# Substitutions in a nanobody against a YdhG-like domain-containing protein

The target was a YdhG-like domain-containing protein: MTYAFTSNDARDAFAAFPPRSRTTLMAVRAMIFDIAAAFPPDQNIGCLKETTKWGQPSYATPDTKFATPIRLGLSKADDPAIFTHCQSTVMADFRALAPPELKFDGNRAVHLLNNHPPKLNELAPLIRAALTYRL

The starting nanobody, numbered sequentially along its chain, was: EVQLVESGGRLVRTGGSLRLSCAASGSISSLFVTGWFRQAPGKEREVVALIWSIHGDRWHADFVKGRFTISRDNAKNTVYLQMNSLKPEDTAVYYCAALLRGQSELYWGQGTQVTVSS

In silico complex, binder last:
């Protein structure tokens, strides 16, 4: 699905990513919106809001505060990466469930290596867990 | 402690159907995610399907989408895997696994063998 930007800062952050990494991160962005929209209305996860934190697109549900924020950015090697708050358990939980070939940076990030890109559906459990973290 | 007991694995023909069950017992109040993994001979264990306790949210790996369905009976603390349109590639030991809230390691069942013949 294609989702319009409602934050100029987020749009500008995506435009600044290197083209290969931007393509991957735009697909992850669409998946975040798709997953949020697929929750039944009675789950009351809140309204997904796109902002930026430290120059990185950030996704949370500030109306309910149930989500732990998801941030999209680059590793030091310029590979796409998904970041979560290091004090949350969501990345460690995901690592326990994930395919063994995924590359993690501790409890704070999973790297979406451009030379070995993961299948997007393999990342869905991380997104689901983050959006429902405090339910 | 949590105990997971799988059942239902057997020999079936290509195109057949099978339902696996995973009964959870013990200190299960903190169960967060339960799911099915499989391991074929000579291959690494791979995640097949997951179900979250609080929301009943479900996830299925691409290689089983449309064929397998995970479900849960909360009254029986039992998770099921309905397996349809079985292929020889589905031959594996199927493991139930559970993650408790706040933990980083899975509890595992003993495994149940599924063999799909031509």

All structures and binding effects described here were predicted by computation, and none was measured.

## Round 1: R101W

R101W, in the nanobody's CDR3 loop, made predicted affinity fall sharply. The arginine had only grazed target Y133, yet with tryptophan the model found no reliable binding arrangement. That faint contact did not explain so large a loss, and the starting design remained the running best.

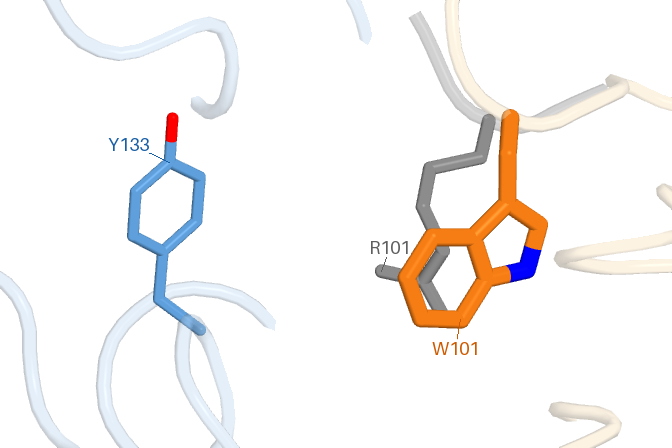
R101W is overlaid on the earlier pose near target Y133, with the old side chain gray, the new one orange and the target blue. Throughout, dashed lines are the polar contacts of just the one model drawn; the description keeps to bonds found in a majority of the models.

## Round 2: L106H

With L106H, also in CDR3, the modelled interaction got much weaker. The leucine had rested against target A96, and the variant could not be placed with confidence. A polar imidazole ring was probably a poor partner for alanine's methyl group.

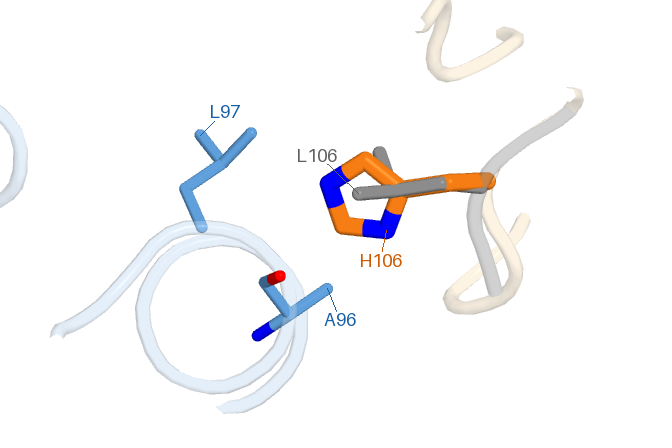
L106H is overlaid on the earlier pose beside target A96 and L97.

## Round 3: H55N

H55N, in CDR2, raised predicted affinity greatly. Histidine had lain against target T132 and L135, whereas asparagine sat against target Q43 and hydrogen-bonded to it. Amide groups can both donate and accept hydrogen bonds, so the two side chains plausibly made a better polar match. This design became the running best, and N55 was carried forward.

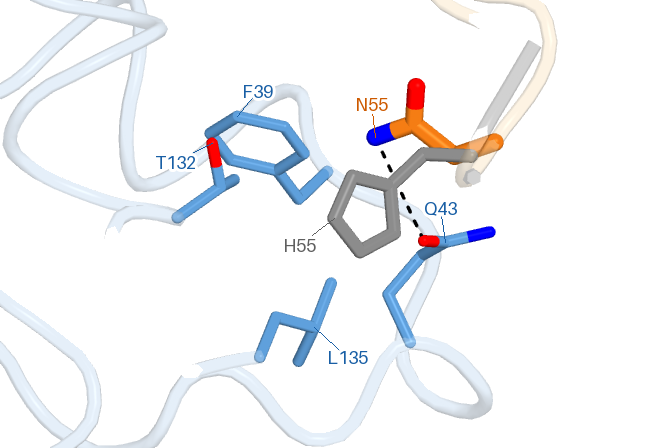
H55N is shown with target F39, Q43, T132 and L135.

## Round 4: D57R

D57R left the nanobody far less likely to bind, by the model. This CDR2 aspartate had formed a salt bridge with target R128. Reversing its charge would put two positive groups together, a likely reason that no convincing complex emerged.

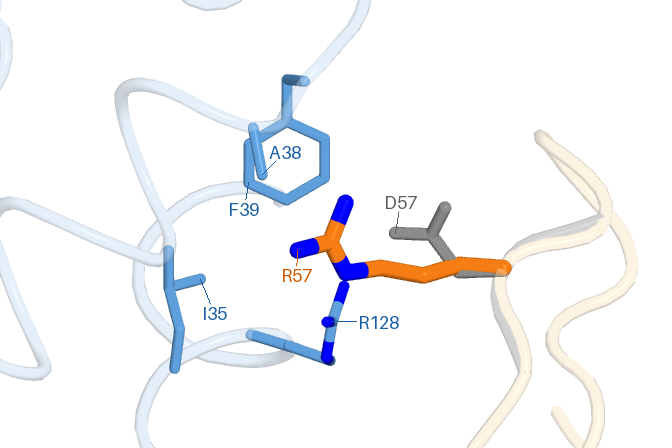
D57R is superimposed on the earlier pose among target I35, A38, F39 and R128.

## Round 5: W59L

Predicted affinity dropped steeply with W59L in CDR2. Tryptophan had hydrogen-bonded to target N121, including its backbone, while pressing against N121 and P125. Leucine offered neither a broad ring nor a side-chain hydrogen-bond donor, which may be why the variant's placement became uncertain.

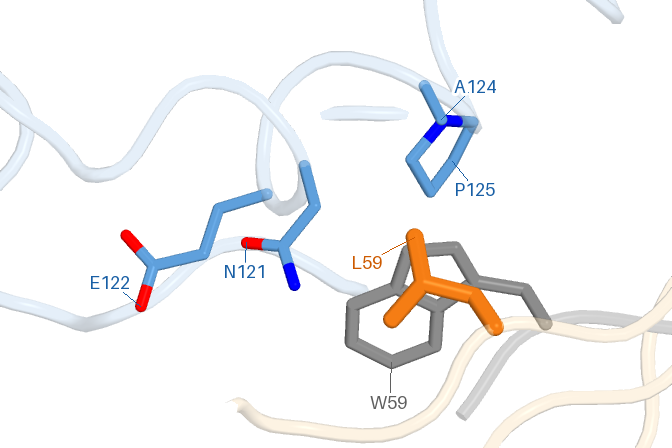
W59L appears with target N121, E122, A124 and P125.

## Round 6: I54V + R58I

The CDR2 pair I54V + R58I weakened the modelled interaction. Nanobody I54 had leaned on target L135, which the shorter valine hardly reached. Nanobody R58 had no consistent partner, and its replacement only brushed target R128. The nanobody's E44 also ended up near target E101, bringing two negative charges together. Lost packing or repulsion could have contributed, but the two substitutions' effects could not be separated.

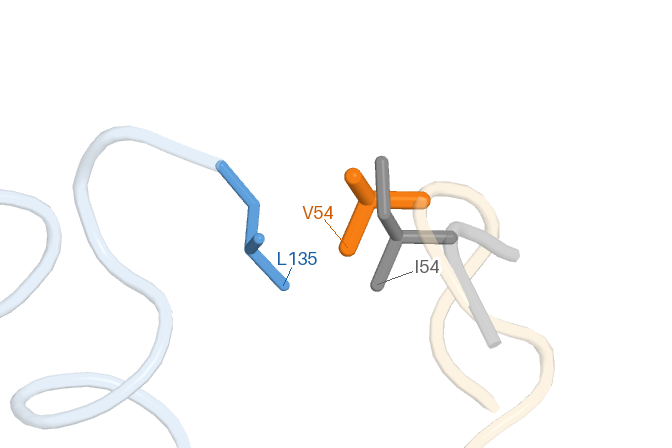
I54V is shown beside target L135.

## Round 7: D57L + L99K

D57L + L99K brought a large fall in predicted affinity. The first substitution removed the salt bridge to target R128, and the second replaced a CDR3 leucine that had rested on target D93. Lysine might in principle pair with that aspartate, but there was no dependable pose to support the idea.

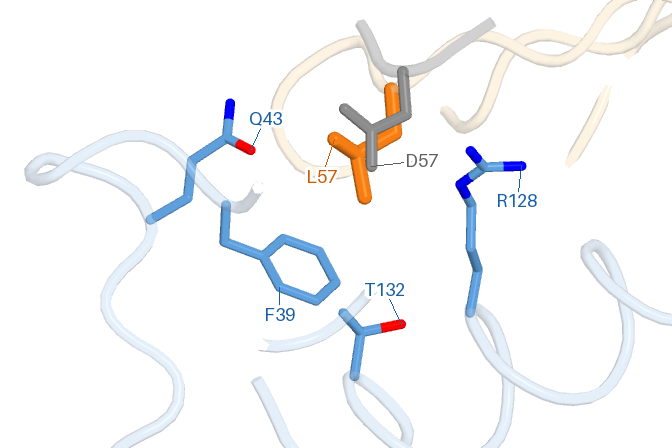
D57L is drawn with target F39, Q43, R128 and T132.

## Round 8: I54V + N55Q

By the model, I54V + N55Q made binding much less likely. In the running best, nanobody I54 touched target L135 and nanobody N55 hydrogen-bonded to target Q43. Valine shortened the first side chain, while glutamine pushed the second one's amide a carbon farther out. Either could have spoiled the fit, but the complex was too uncertain to tell.

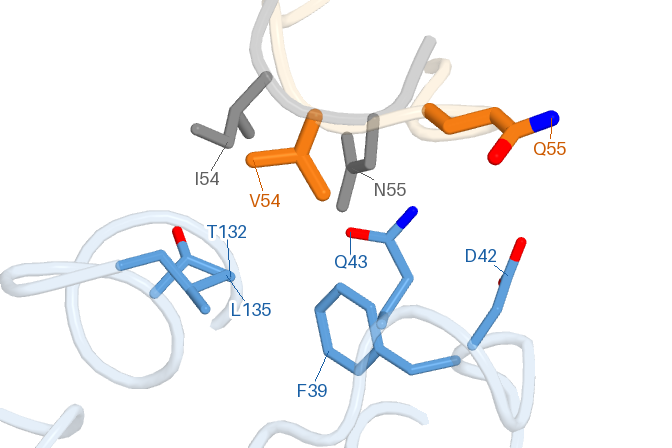
I54V + N55Q is shown among target F39, D42, Q43, T132 and L135.

## Round 9: L99Y

The modelled interaction got far weaker with L99Y. Leucine had sat against target D93, and the tyrosine variant had no well-defined position on the target. Its larger, stiffer ring may not have fitted, even though its hydroxyl could in principle bond to aspartate.

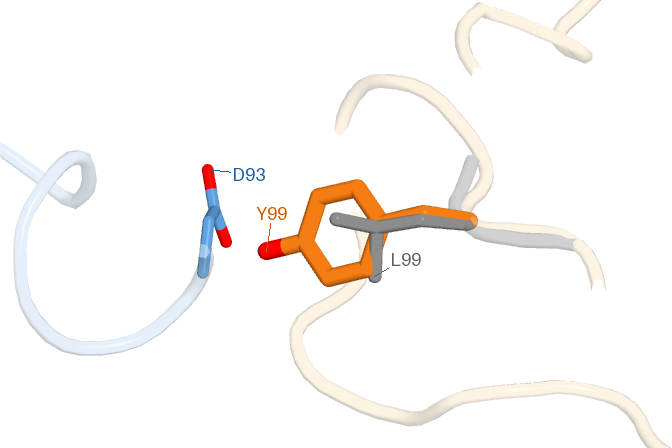
L99Y is laid over the earlier pose next to target D93.

## Round 10: W59V

W59V cut predicted affinity heavily. Valine's short side chain could not reproduce tryptophan's hydrogen bonds to target N121 and offered much less surface to target P125. As with leucine, no reliable complex resulted, suggesting that hydrophobic character alone was not enough here.

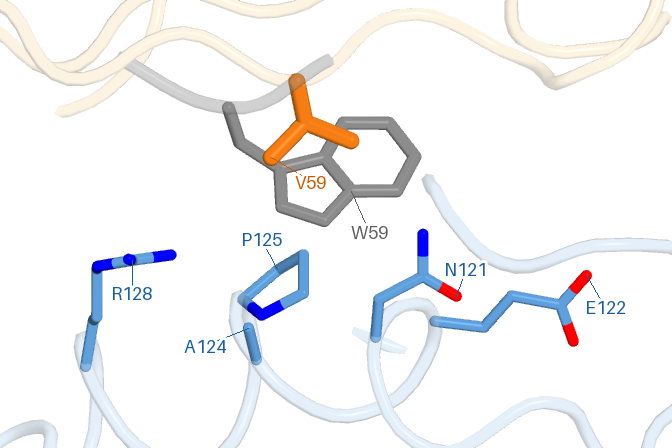
W59V appears alongside target N121, E122, A124, P125 and R128.

## Round 11: D57A + W59R

With D57A + W59R, the nanobody was far less likely to bind, by the model. Alanine gave up the salt bridge to target R128, and arginine replaced the ring that had covered target N121 and P125. The pair also made CDR2 more positive near a target arginine. Any of these changes might explain why the model could not settle on a pose.

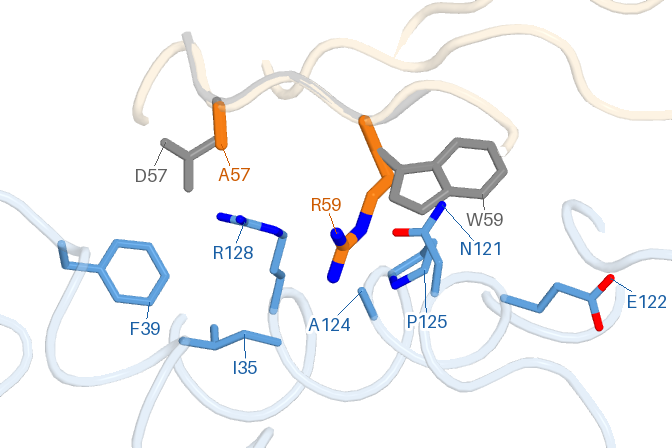
D57A + W59R is overlaid on the earlier pose, with target residues including N121, P125 and R128.

## Round 12: Q103Y

Q103Y, in CDR3, lowered predicted affinity. Glutamine had only skimmed target D93, and tyrosine did the same. The ring gained no evident packing, and the contacts left the decline unexplained.

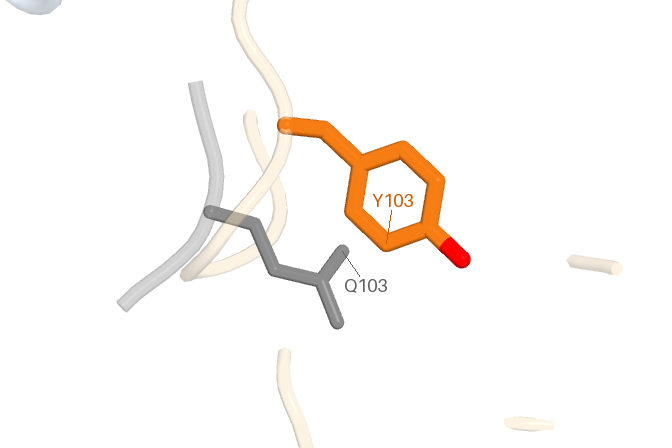
Q103Y is shown with no target residue near enough to draw.

## Round 13: L106I

The modelled interaction weakened with L106I. Both side chains lay against target A96, so the contact itself survived. Isoleucine branches closer to the backbone than leucine, which may have subtly changed the fit or the shape of CDR3.

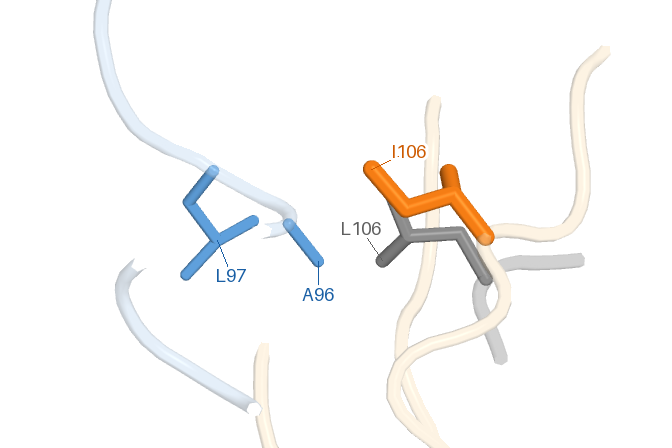
L106I is drawn beside target A96 and L97.

## Round 14: D57V + L99N

Predicted affinity plunged with D57V + L99N. Valine could not form the salt bridge to target R128, and asparagine put a polar amide where leucine had met target D93. No trustworthy arrangement emerged, and each substitution's share of the loss was unknown.

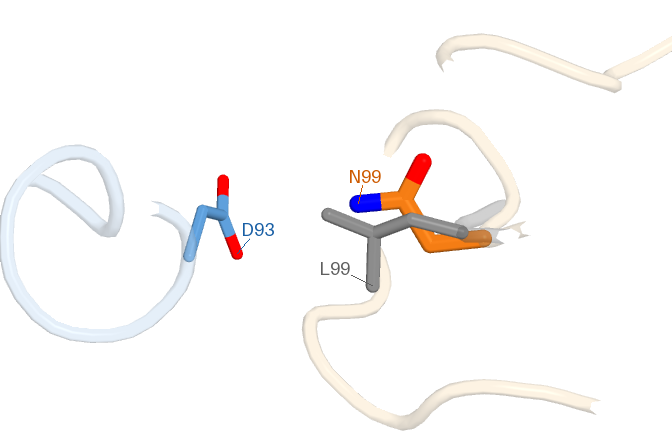
L99N is superimposed on the earlier pose near target D93.

## Round 15: D57Q

D57Q made the modelled interaction much weaker. Glutamine was polar but lacked the charge that had paired with target R128, and the variant could not be positioned reliably. Together with D57R, this suggested that the negative charge mattered, although both replacements were also longer than aspartate.

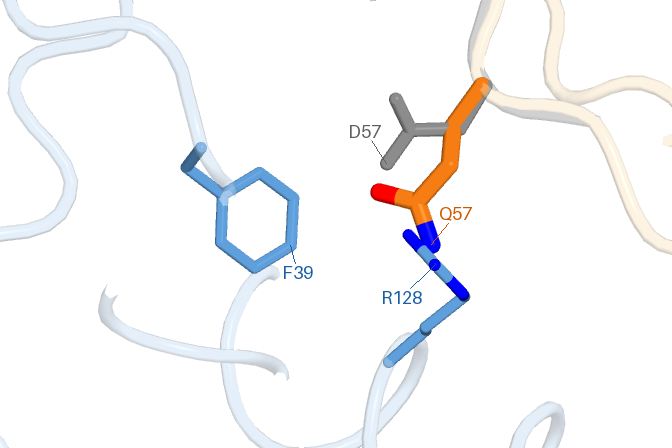
D57Q is laid over the earlier pose with target F39 and R128.

## Round 16: Q103H

Q103H made binding less likely, by the model. Like glutamine and tyrosine, histidine made only glancing contact with target D93, so the contacts again offered no explanation. The running best still carried H55N alone.

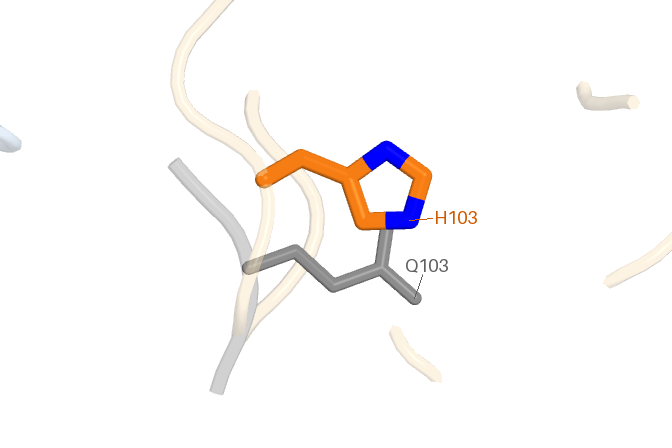
Q103H appears without target residues, as none lay close enough.

## Round 17: L31R + W52F

With L31R + W52F, predicted affinity rose sharply. Position 31, in CDR1, had no consistent target contact before or after. In CDR2, W52 had rested on target P125, while the smaller phenylalanine met both P125 and R128.

CDR3 gained contacts too: L99 reached target L97, the backbone of G102 hydrogen-bonded to target D93, and S104 settled against target A92. The smaller ring may have let the nanobody seat itself more closely, but neither substitution was tried alone, so the credit belonged to the pair. Both were kept.

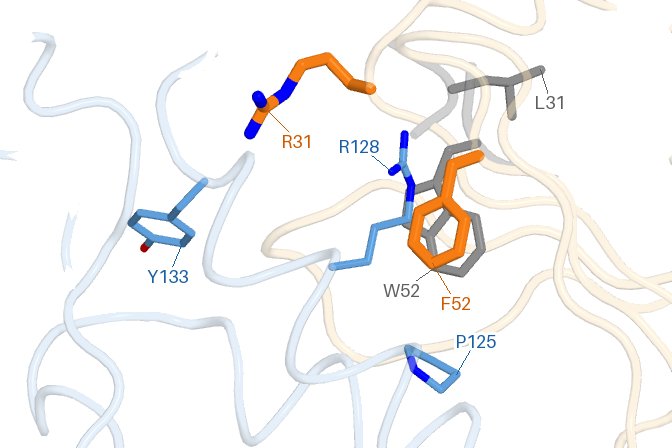
L31R + W52F is shown with target P125, R128 and Y133.

## What the predictions favored

The best design overall carried L31R + H55N + W52F. It had a confidently modelled interface and far higher predicted affinity than the starting nanobody.

Its sequence was: EVQLVESGGRLVRTGGSLRLSCAASGSISSRFVTGWFRQAPGKEREVVALIFSINGDRWHADFVKGRFTISRDNAKNTVYLQMNSLKPEDTAVYYCAALLRGQSELYWGQGTQVTVSS

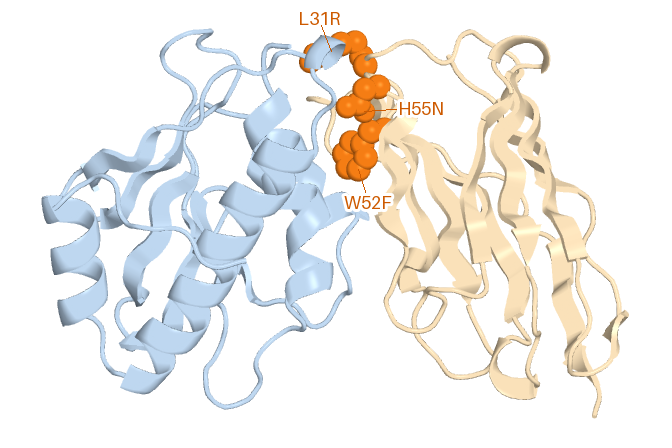
The final complex shows the target in pale blue and the nanobody in pale orange, with the side chains of L31R + H55N + W52F as orange spheres.

In CDR2, the predictions favored a short amide at 55 for target Q43, an aspartate at 57 for target R128, and a tryptophan at 59 to hydrogen-bond with target N121 and cover P125. Phenylalanine at 52, introduced together with R31, lay against target P125 and R128, while I54 supplied a hydrophobic partner for target L135.

In CDR3, they favored leucine at 99, against target D93 and L97. Nanobody G102 and S104 hydrogen-bonded to target D93, and in the final complex nanobody R101 hydrogen-bonded to target T132. The framework took part as well: F37 joined CDR2's L50 on target L97, V47 and E44 met target P99 and P100 respectively, and D62 and the backbone of H60 bonded to target N121.

The predictions argued against removing the nanobody's negative charge at 57, shrinking 59 to an aliphatic side chain, or introducing the rings tried at 99, 101 and 103. They also preferred leucine to histidine or isoleucine at 106, although that residue was not among the final contacts. Overall, they favored a binder with closely matched polar partners for target Q43, D93, N121 and R128, and snug nonpolar packing on target L97 and P125.